The site on this target, a PilT protein domain protein from bacteria, poses a mixed chemical problem. A nonpolar patch, built from residues such as Ile13, Val69, Val72 and Pro73, lies among charged side chains of both signs: Arg88, Lys85, Lys92 and Lys68 are basic, while Glu15, Glu61 and Glu91 are acidic. A binder has to bury greasy surface against the patch and also place the right charge opposite each charged neighbor. The binder here is a minibinder of 68 residues, in which two helices flank a long loop, and all three parts touch the target. Nothing in this account is measured: the structures are computed, and so is every effect on binding. Each trial alters the parent sequence, meaning the best design so far, and a change is kept only if the prediction improves.

Target sequence: MYAIDTNVLIRYIIEDDPEQAQKATEAIEQLTTEKQGFISCIVLCELNWVLKTAYKISKPERVATLQKVLSVPVFEIEQLDCCLKALRRYEKGKADFSDYLIQQIGEKHGYEILLTFDQKASRETGFQCPF

Starting binder sequence, the first parent: QRERVRRLYRRADRLLDEWLGDDGPRHELAPPSENIRFRPYDPVDDYDDALLEAEIRKLERAIARLEQ

Co-folded model of the target and the binder:
Amino acid sequence: MYAIDTNVLIRYIIEDDPEQAQKATEAIEQLTTEKQGFISCIVLCELNWVLKTAYKISKPERVATLQKVLSVPVFEIEQLDCCLKALRRYEKGKADFSDYLIQQIGEKHGYEILLTFDQKASRETGFQCPF
Amino acid sequence: QRERVRRLYRRADRLLDEWLGDDGPRHELAPPSENIRFRPYDPVDDYDDALLEAEIRKLERAIARLEQ
């Protein structure tokens, strides 16, 4: 069972370097339903950030890409229920994906409010500006 | 069991929409950039039986959590 880092996942998703894309594909194709690849919450957040800043991919397409990653059967997703909720809020809201994911993980552990300095995020359910 | 996976995705979508309280249409998805391998289409078309069964178990666990 392997943990998958962000760069491997980027090369699997992006075909701007065919040699690296082929190597990432070969590594991921070794995964099976009995020998899965672990995708952490940090990797999902980094993936979204890299697609946004390095590849200038639009928010709707990043949401679709994240949804696809969550749907890969050989990927074991850290806190999948939290990721699904965070992604749905991200699709419709104004805060960053990582903020929604932090809030969902916190809420799951009984911490219902995320403190944030982000004025737009602080107006959404589960968020509060400390001032 | 492709149909079962599709029903579970629809169930999860309904649970997420109900939880959020948003009854409007989902945002329009953008077409994929030319360099993106993942496409916004039904992922189950390419799955064999083992992959479908794994996805069913994964979705059932997630749905159970969403219903709490």
């Amino acid at each position: 069972m392997y943990a998958i880092d962000t760069n491997v996942l980027i090369r699997y998703i992006i075909e701007d370097d065919p040699e690296q894309a082929q190597k990432a594909t070969e590594a991921i194709e070794q995964l099976t339903t009995e020998k899965q690849g672990f995708i952490s919450c940090i990797v999902l957040c980094e993936l979204n950030w890299v697609l946004k800043t390095a590849y200038k991919i639009s928010k709707p397409e990043r949401v679709a890409t994240l949804q696809k990653v969550l749907s890969v059967p050989v990927f074991e997703i850290e806190q999948l229920d939290c990721c699904l909720k965070a992604l749905r809020r991200y699709e419709k809201g104004k805060a960053d994906f990582s903020d929604y994911l932090i809030q969902q993980i916190g809420e799951k552990h009984g911490y219902e409010i995320l403190l944030t300095f982000d004025q737009k995020a602080s107006r959404e359910t589960g968020f509060q500006c400390p001032f | 069991q492709r149909e079962r996976v599709r029903r579970l995705y629809r169930r999860a979508d309904r649970l997420l929409d109900e939880w959020l309280g948003d009854d409007g249409p989902r945002h329009e998805l953008a077409p994929p950039s030319e360099n993106i391998r993942f496409r916004p289409y039904d992922p189950v078309d390419d799955y064999d039986d083992a992959l479908l069964e794994a996805e069913i178990r994964k979705l059932e666990r997630a749905i159970a959590r969403l219903e709490q």

The first trial makes two changes that keep the charge and alter only side-chain length: glutamate in place of Asp13 and aspartate in place of Glu55. Asp13, on the binder's first helix, forms a salt bridge and a backbone hydrogen bond with the target's Arg88. Glu55, on the second helix, lies against the target's Ser71 and Pro73. The pair is predicted to be strongly deleterious, and the parent sequence stands. The model gives no reliable placement for the variant, so its contacts cannot be read. One or both sites may be sensitive to length, but the trial cannot say which.

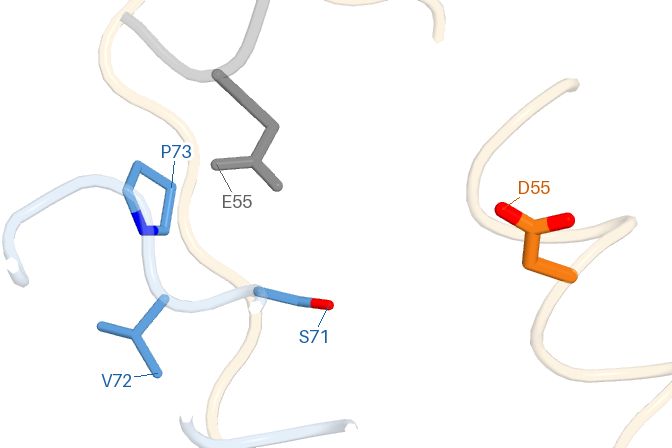
Aspartate in place of the binder's Glu55, laid onto the parent pose near the target's Ser71, Val72 and Pro73, with the old side chain in gray, the new one in orange and the target in blue. Each close-up shows one of several predicted models, with close polar atoms joined by dashes; the text counts only contacts that most of the models share.

The second trial places glutamate in place of Gly24, a loop residue that only grazes the target's Lys92. The change is predicted to be beneficial, and it is carried into the parent sequence. Glu24 itself makes no lasting contact. Elsewhere, the binder's Leu29 now rests on the target's Ala64 and Gln67, and Arg26 hydrogen-bonds to Gln67, while Asp13 loses its backbone bond to Arg88. A negative charge in a largely basic neighborhood may help at a distance, but the contacts do not show this directly.

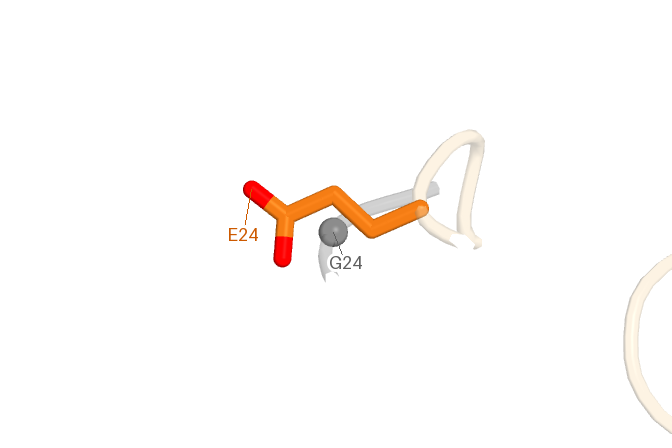
Glutamate in place of the binder's Gly24, with no target residue close enough to be drawn.

The third trial combines glutamate in place of Arg7, arginine in place of Pro40, phenylalanine in place of Tyr47 and glutamine in place of Glu55. Arg7 has no steady contact, and Pro40 lightly meets the target's Tyr12 and Glu29. Tyr47 hydrogen-bonds to the target's Lys68 and covers Pro73, which Glu55 also touches, along with Ser71. Together the changes are predicted to be neutral, and the parent sequence is kept. Arg40 now reaches Glu29, Phe47 still covers Pro73, and Gln55 hydrogen-bonds to the backbone of Ser71. Against this, Asn35 and Tyr41 lose backbone bonds to Glu15 and Lys68, so gains and losses may roughly cancel.

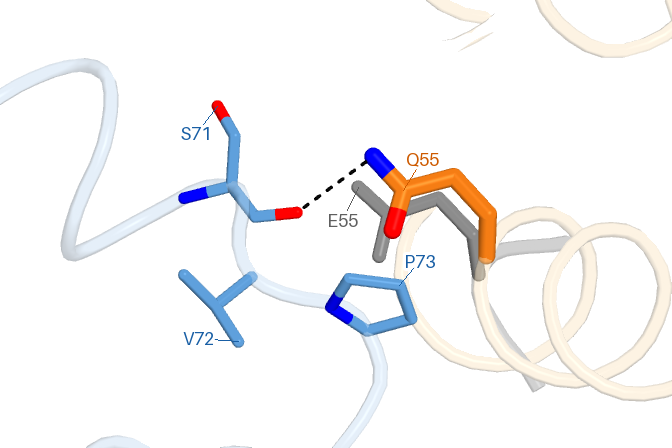
Glutamine in place of the binder's Glu55, beside the target's Ser71, Val72 and Pro73.

Next come serine in place of Leu20 and histidine in place of Arg39. Leu20 lies lightly against the target's Arg88 and Arg89. Arg39 pairs its charge with the target's Glu15, and its backbone bonds to Tyr12. The prediction is strongly deleterious, and neither change is kept. His39 retains the backbone bond but not the salt bridge, and Ser20 grazes only Arg88. Losing the charge pair with Glu15 is a plausible cause, though the loss of a nonpolar side chain at position 20 cannot be separated from it.

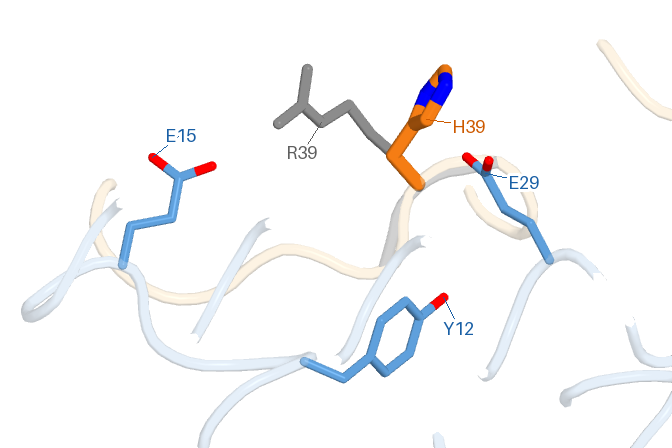
Histidine in place of the binder's Arg39, near the target's Tyr12, Glu15 and Glu29.

The fifth trial puts lysine in place of Leu16 and alanine in place of Leu29. Leu16, on the first helix, packs against the target's Leu84, Lys85 and Arg88; Leu29, in the loop, covers Ala64 and Gln67. This pair, too, is predicted to be strongly deleterious, and the parent sequence is unchanged. No dependable pose is available to explain it. Lysine would bring a positive charge toward Lys85 and Arg88, which probably repel it, but the shortened side chain at position 29 may share the blame.

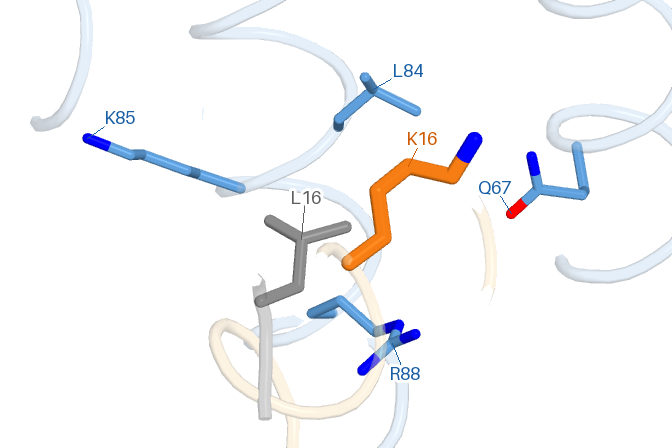
Lysine in place of the binder's Leu16, laid onto the parent pose near the target's Gln67, Leu84, Lys85 and Arg88.

Four changes follow: asparagine in place of Arg26, glycine in place of Tyr47, isoleucine in place of Ala54 and lysine in place of Glu55. Arg26 forms a salt bridge with the target's Glu91, hydrogen-bonds to Gln67 and lies along Arg88 despite the like charge. Tyr47 covers Pro73 and bonds to Lys68, Ala54 touches Thr33, and Glu55 meets Ser71 and Pro73. The set is predicted to be strongly deleterious and is dropped. With no trustworthy pose, the cause stays open; asparagine cannot supply the charge that Glu91 pairs with, and glycine has no ring to lay on Pro73.

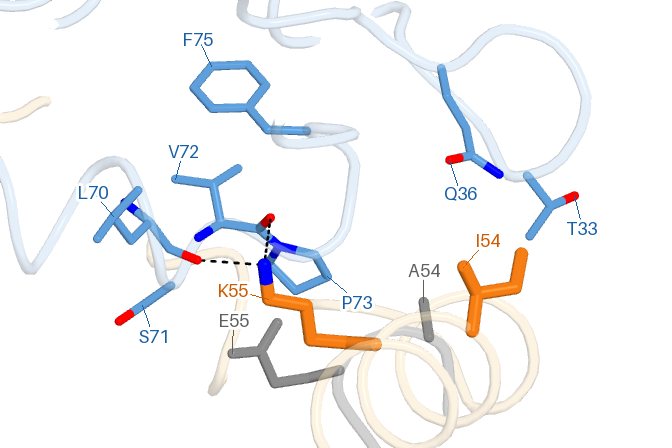
Lysine in place of the binder's Glu55 and isoleucine in place of its Ala54, near the target's Thr33, Gln36, Leu70, Ser71, Val72, Pro73 and Phe75.

The seventh trial tests glutamine in place of Glu55 alone, against the same contacts with Ser71 and Pro73. By itself it is predicted to be deleterious, so glutamate stays. Gln55 keeps Pro73 and gains a hydrogen bond to the backbone of Ser71, yet Arg26 loses its bond to Gln67, and Tyr41 and Tyr47 lose theirs to Lys68. Those distant losses may outweigh the local gain.

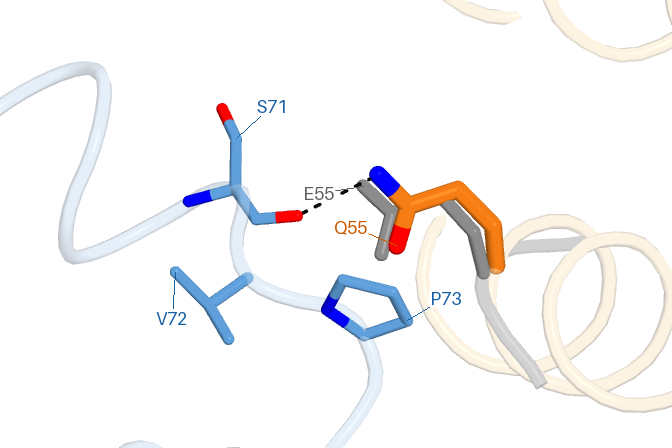
Glutamine as the only replacement, in place of the binder's Glu55, near the target's Ser71, Val72 and Pro73.

The eighth trial joins tyrosine in place of Arg37, valine in place of Tyr41, serine in place of Asp42 and glutamine in place of Leu66. Arg37 pairs with the target's Glu15 and shares backbone bonding with Ile13. Tyr41 covers Val72, Pro73 and Val74 and bonds through its backbone to Lys68, with which Asp42 forms a salt bridge. Leu66, on the second helix, lies on Asp81 and Lys85. The combination is predicted to be strongly deleterious, leaving the parent sequence as it was. Its pose is too uncertain to read. Two charge pairs are removed at once, a likely but unproven cause.

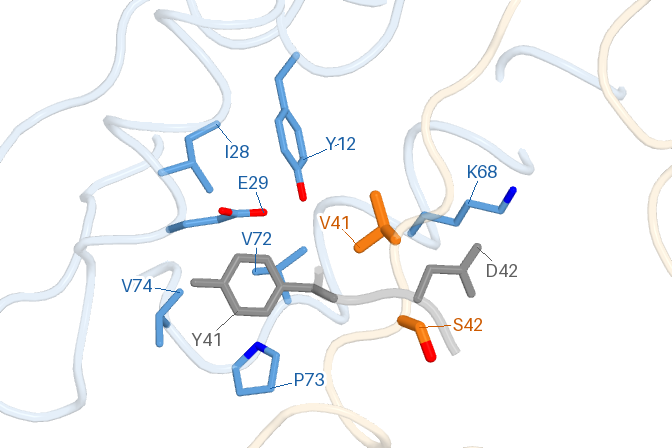
Valine in place of the binder's Tyr41 and serine in place of its Asp42, near the target's Tyr12, Ile28, Glu29, Lys68, Val72, Pro73 and Val74.

In the ninth trial, phenylalanine stands in place of Tyr9, which just reaches the target's Ser71, and arginine in place of Glu55, which touches Ser71 and Pro73. The two are predicted to be strongly deleterious and are not kept. Arginine reverses the charge at position 55, which may matter, but without a firm pose the contacts neither confirm this nor clear Phe9.

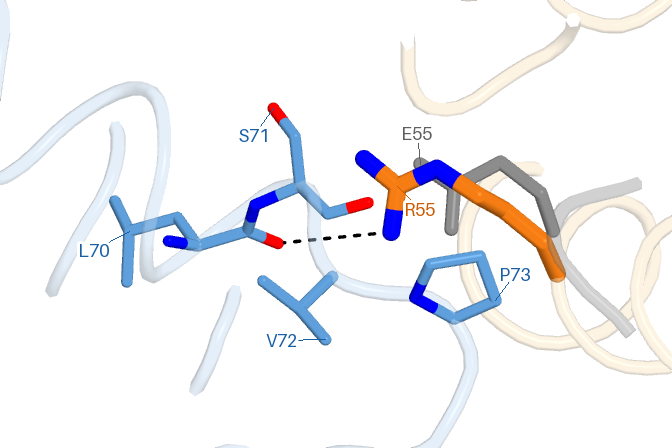
Arginine in place of the binder's Glu55, near the target's Leu70, Ser71, Val72 and Pro73.

The tenth trial changes leucine in place of Tyr9, glutamate in place of Asp13, glycine in place of Arg26 and alanine in place of Leu29. The old residues respectively graze Ser71, pair with Arg88, bind Gln67 and Glu91, and cover Ala64 and Gln67. The outcome is predicted to be strongly deleterious, and the parent sequence remains. None of the four new residues holds a steady contact with the target. Glycine has no side chain to replace arginine's charge, which probably contributes, but the individual shares are unknown.

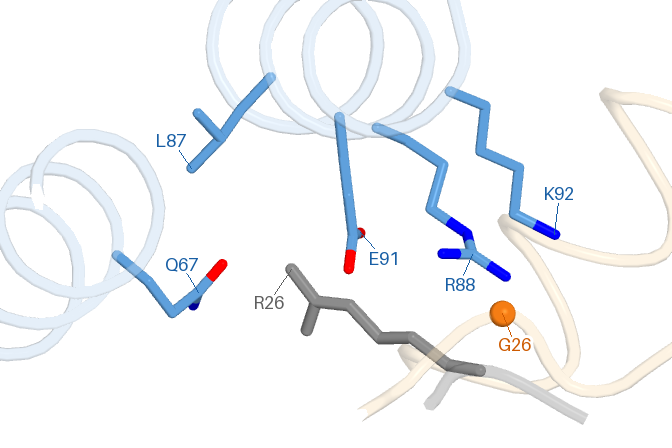
Glycine in place of the binder's Arg26, near the target's Gln67, Leu87, Arg88, Glu91 and Lys92.

Tryptophan in place of Asp17, histidine in place of Arg39, threonine in place of Tyr47 and tyrosine in place of Glu55 make up the eleventh trial. Asp17 forms a salt bridge with the target's Arg88, and Arg39 forms one with Glu15; Tyr47 and Glu55 both lie on Pro73. The set is predicted to be strongly deleterious and goes no further. No pose can be relied on here. Tryptophan is uncharged and cannot pair with Arg88, one reasonable cause among several.

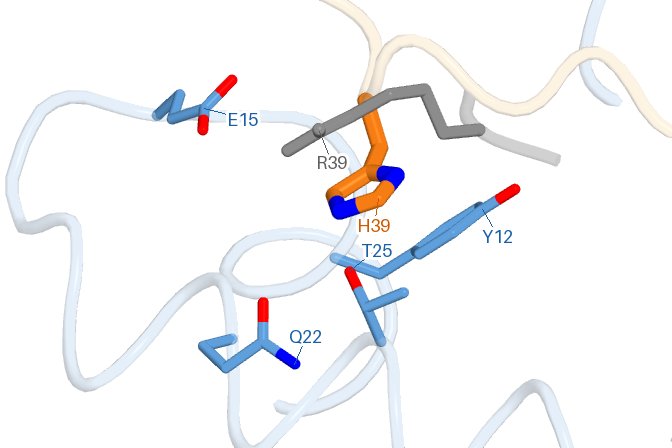
Histidine in place of the binder's Arg39, laid onto the parent pose near the target's Tyr12, Glu15, Gln22 and Thr25.

The twelfth trial brings together glutamine in place of Tyr9, valine in place of Pro32, proline in place of Ser33 and glutamine in place of Glu55. Tyr9 only skims Ser71, and Pro32 only skims Glu61. Ser33 makes a backbone hydrogen bond to Glu61, and Glu55 touches Ser71 and Pro73. This group is predicted to be beneficial, and all four changes enter the parent sequence. Val32 now covers the target's Ala64, Thr65 and Lys68, Pro33 lies on Ile57 and Glu61, and Gln55 bonds to the backbone of Ser71. Since Gln55 alone is predicted to be harmful in this same parent, the gain must depend on its partners; added nonpolar contact in the loop is a likely source.

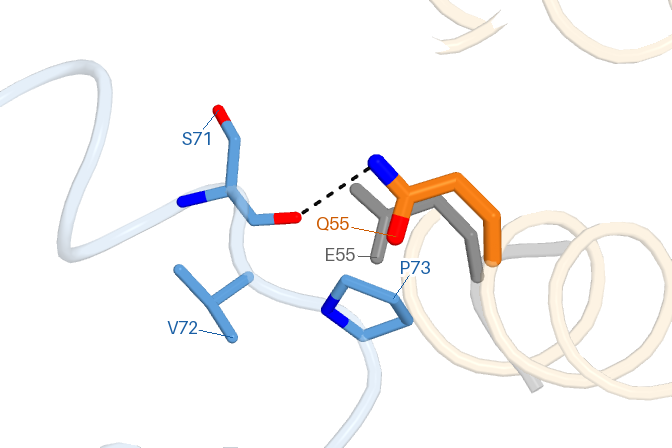
Glutamine in place of the binder's Glu55, introduced with changes at positions 9, 32 and 33, near the target's Ser71, Val72 and Pro73.

The thirteenth trial isolates Leu29, which covers the target's Ala64 and Gln67, by placing histidine there. The change is predicted to be deleterious, and leucine is retained. His29 only grazes Glu91, and the neighboring Arg26 loses its contacts with Gln67, Arg88 and Glu91. A more polar ring probably suits the spot beside Ala64 less well than leucine does.

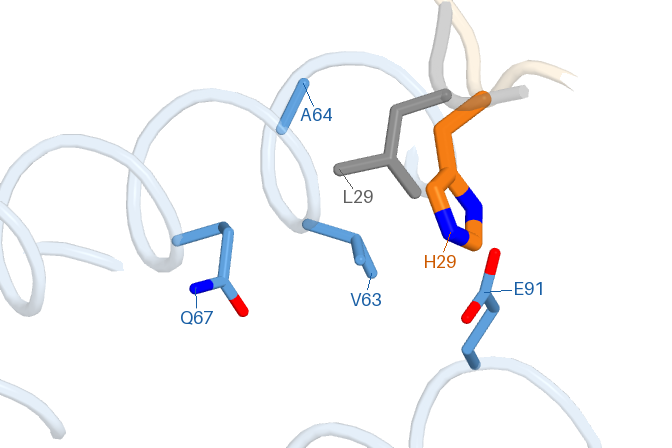
Histidine in place of the binder's Leu29, near the target's Val63, Ala64, Gln67 and Glu91.

Phenylalanine in place of Tyr47 is now tried alone; in this parent, Tyr47 covers the target's Pro73 without bonding to Lys68. The change is predicted to be neutral, so tyrosine stays. Phe47 holds the same contact with Pro73, which suggests that the aromatic ring matters here and the hydroxyl group matters little.

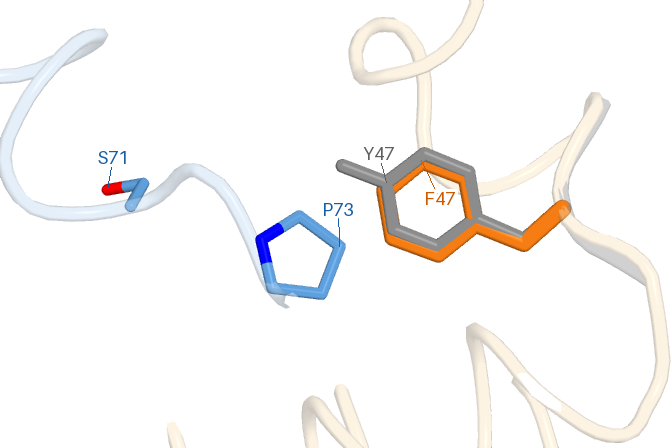
Phenylalanine in place of the binder's Tyr47, near the target's Ser71 and Pro73.

The fifteenth trial sets serine in place of Phe38, leucine in place of Gln55, leucine in place of Ala62 and methionine in place of Leu66. Phe38 is buried against the target's Ile13, Lys68, Val69 and Val72 and bonds through its backbone to Tyr12. Gln55 bonds to the backbone of Ser71, Ala62 brushes Leu80 and Leu84, and Leu66 lies on Asp81 and Lys85. The prediction is strongly deleterious, and the parent sequence is kept. The pose is again unreliable, but swapping a large aromatic for small, polar serine at the nonpolar patch is a probable contributor.

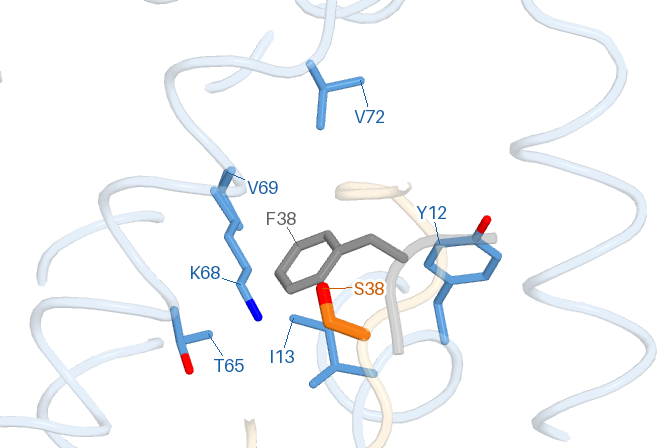
Serine in place of the binder's Phe38, near the target's Tyr12, Ile13, Thr65, Lys68, Val69 and Val72.

The sixteenth trial pairs isoleucine in place of Leu16, which packs on the target's Leu84, Lys85 and Arg88, with serine in place of Pro43, a loop residue without steady contact. Both are carried forward, because the pair is predicted to be beneficial. Ile16 stays on Leu84 and Arg88 but leaves Lys85, and Ser43 only brushes Lys68. Tyr41 and Asp42 now both bond to Lys68 through their backbones, although Asp42 gives up its salt bridge. The new backbone bonds may account for the gain, but the two changes are not separated.

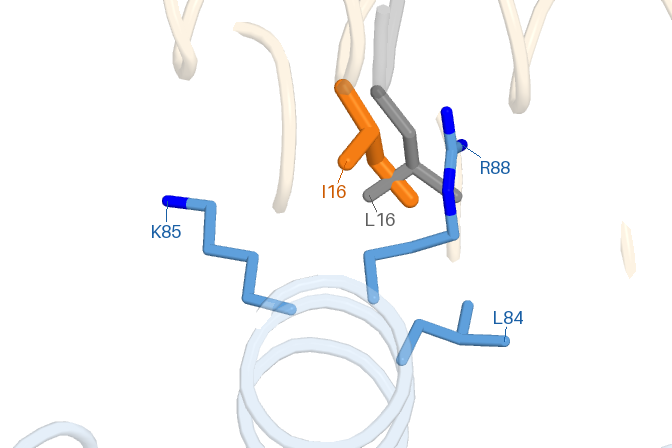
Isoleucine in place of the binder's Leu16, near the target's Leu84, Lys85 and Arg88.

The seventeenth trial puts lysine in place of Arg39, whose charge pairs with the target's Glu15 and whose backbone bonds to Tyr12. This change is predicted to be neutral, and arginine stays. Lys39 keeps both interactions, while Arg37 loses some packing on Glu15. A positive charge, rather than arginine specifically, seems to be what the position needs.

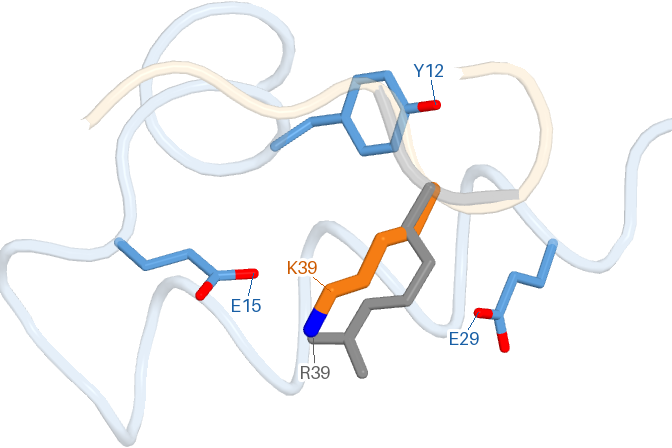
Lysine in place of the binder's Arg39, near the target's Tyr12, Glu15 and Glu29.

The overall best is therefore the parent sequence set by the sixteenth trial. It differs from the start by Gln9, Ile16, Glu24, Val32, Pro33, Ser43 and Gln55, and its predicted improvement over the start is large.

Final binder sequence: QRERVRRLQRRADRLIDEWLGDDEPRHELAPVPENIRFRPYDSVDDYDDALLEAQIRKLERAIARLEQ

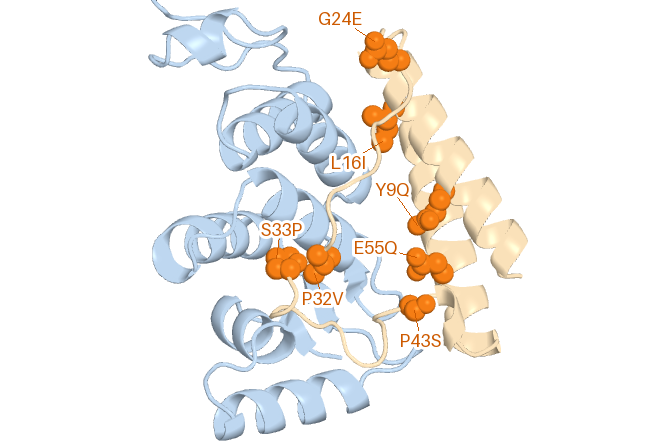
The whole final complex, with the target in pale blue, the binder in pale orange and the side chains that differ from the start as orange spheres.

For this target, the predictions favor a binder that matches each part of the site in kind. Opposite the basic helix around Arg88 and Lys92, they favor acidic residues: Asp13, Asp17 and Asp22 all form salt bridges there in the final model. Glutamate at position 13 appears only in failing combinations, so aspartate is the safer choice, though not a proven need. Position 16 seems to want a nonpolar side chain, since isoleucine appears in a gain and lysine in a failure, each with a partner.

Opposite the acidic residues, the binder needs positive charge: Arg26 faces Glu91, while Arg37 and Arg39 face Glu15. At position 39, lysine serves about as well as arginine, and histidine occurs only in failing sets. In the loop, Leu29 is best left as leucine, the clearest single-residue lesson here, and Val32 and Pro33 add nonpolar contact as part of a successful group. Phe38 and Tyr41 cover the patch around Val72, and an aromatic ring at position 47 suits Pro73, with or without its hydroxyl group.

Position 55 calls for caution. Glutamine is predicted to hurt alone but belongs to a successful group, whereas aspartate, lysine, arginine, tyrosine and leucine appear only in sets that fail. Glu24 shows that a change can help in the model without touching the target. What to avoid, on these predictions, is positive charge beside Arg88, loss of the charges that pair with Glu15 and Glu91, and small or polar replacements where the binder covers the nonpolar patch.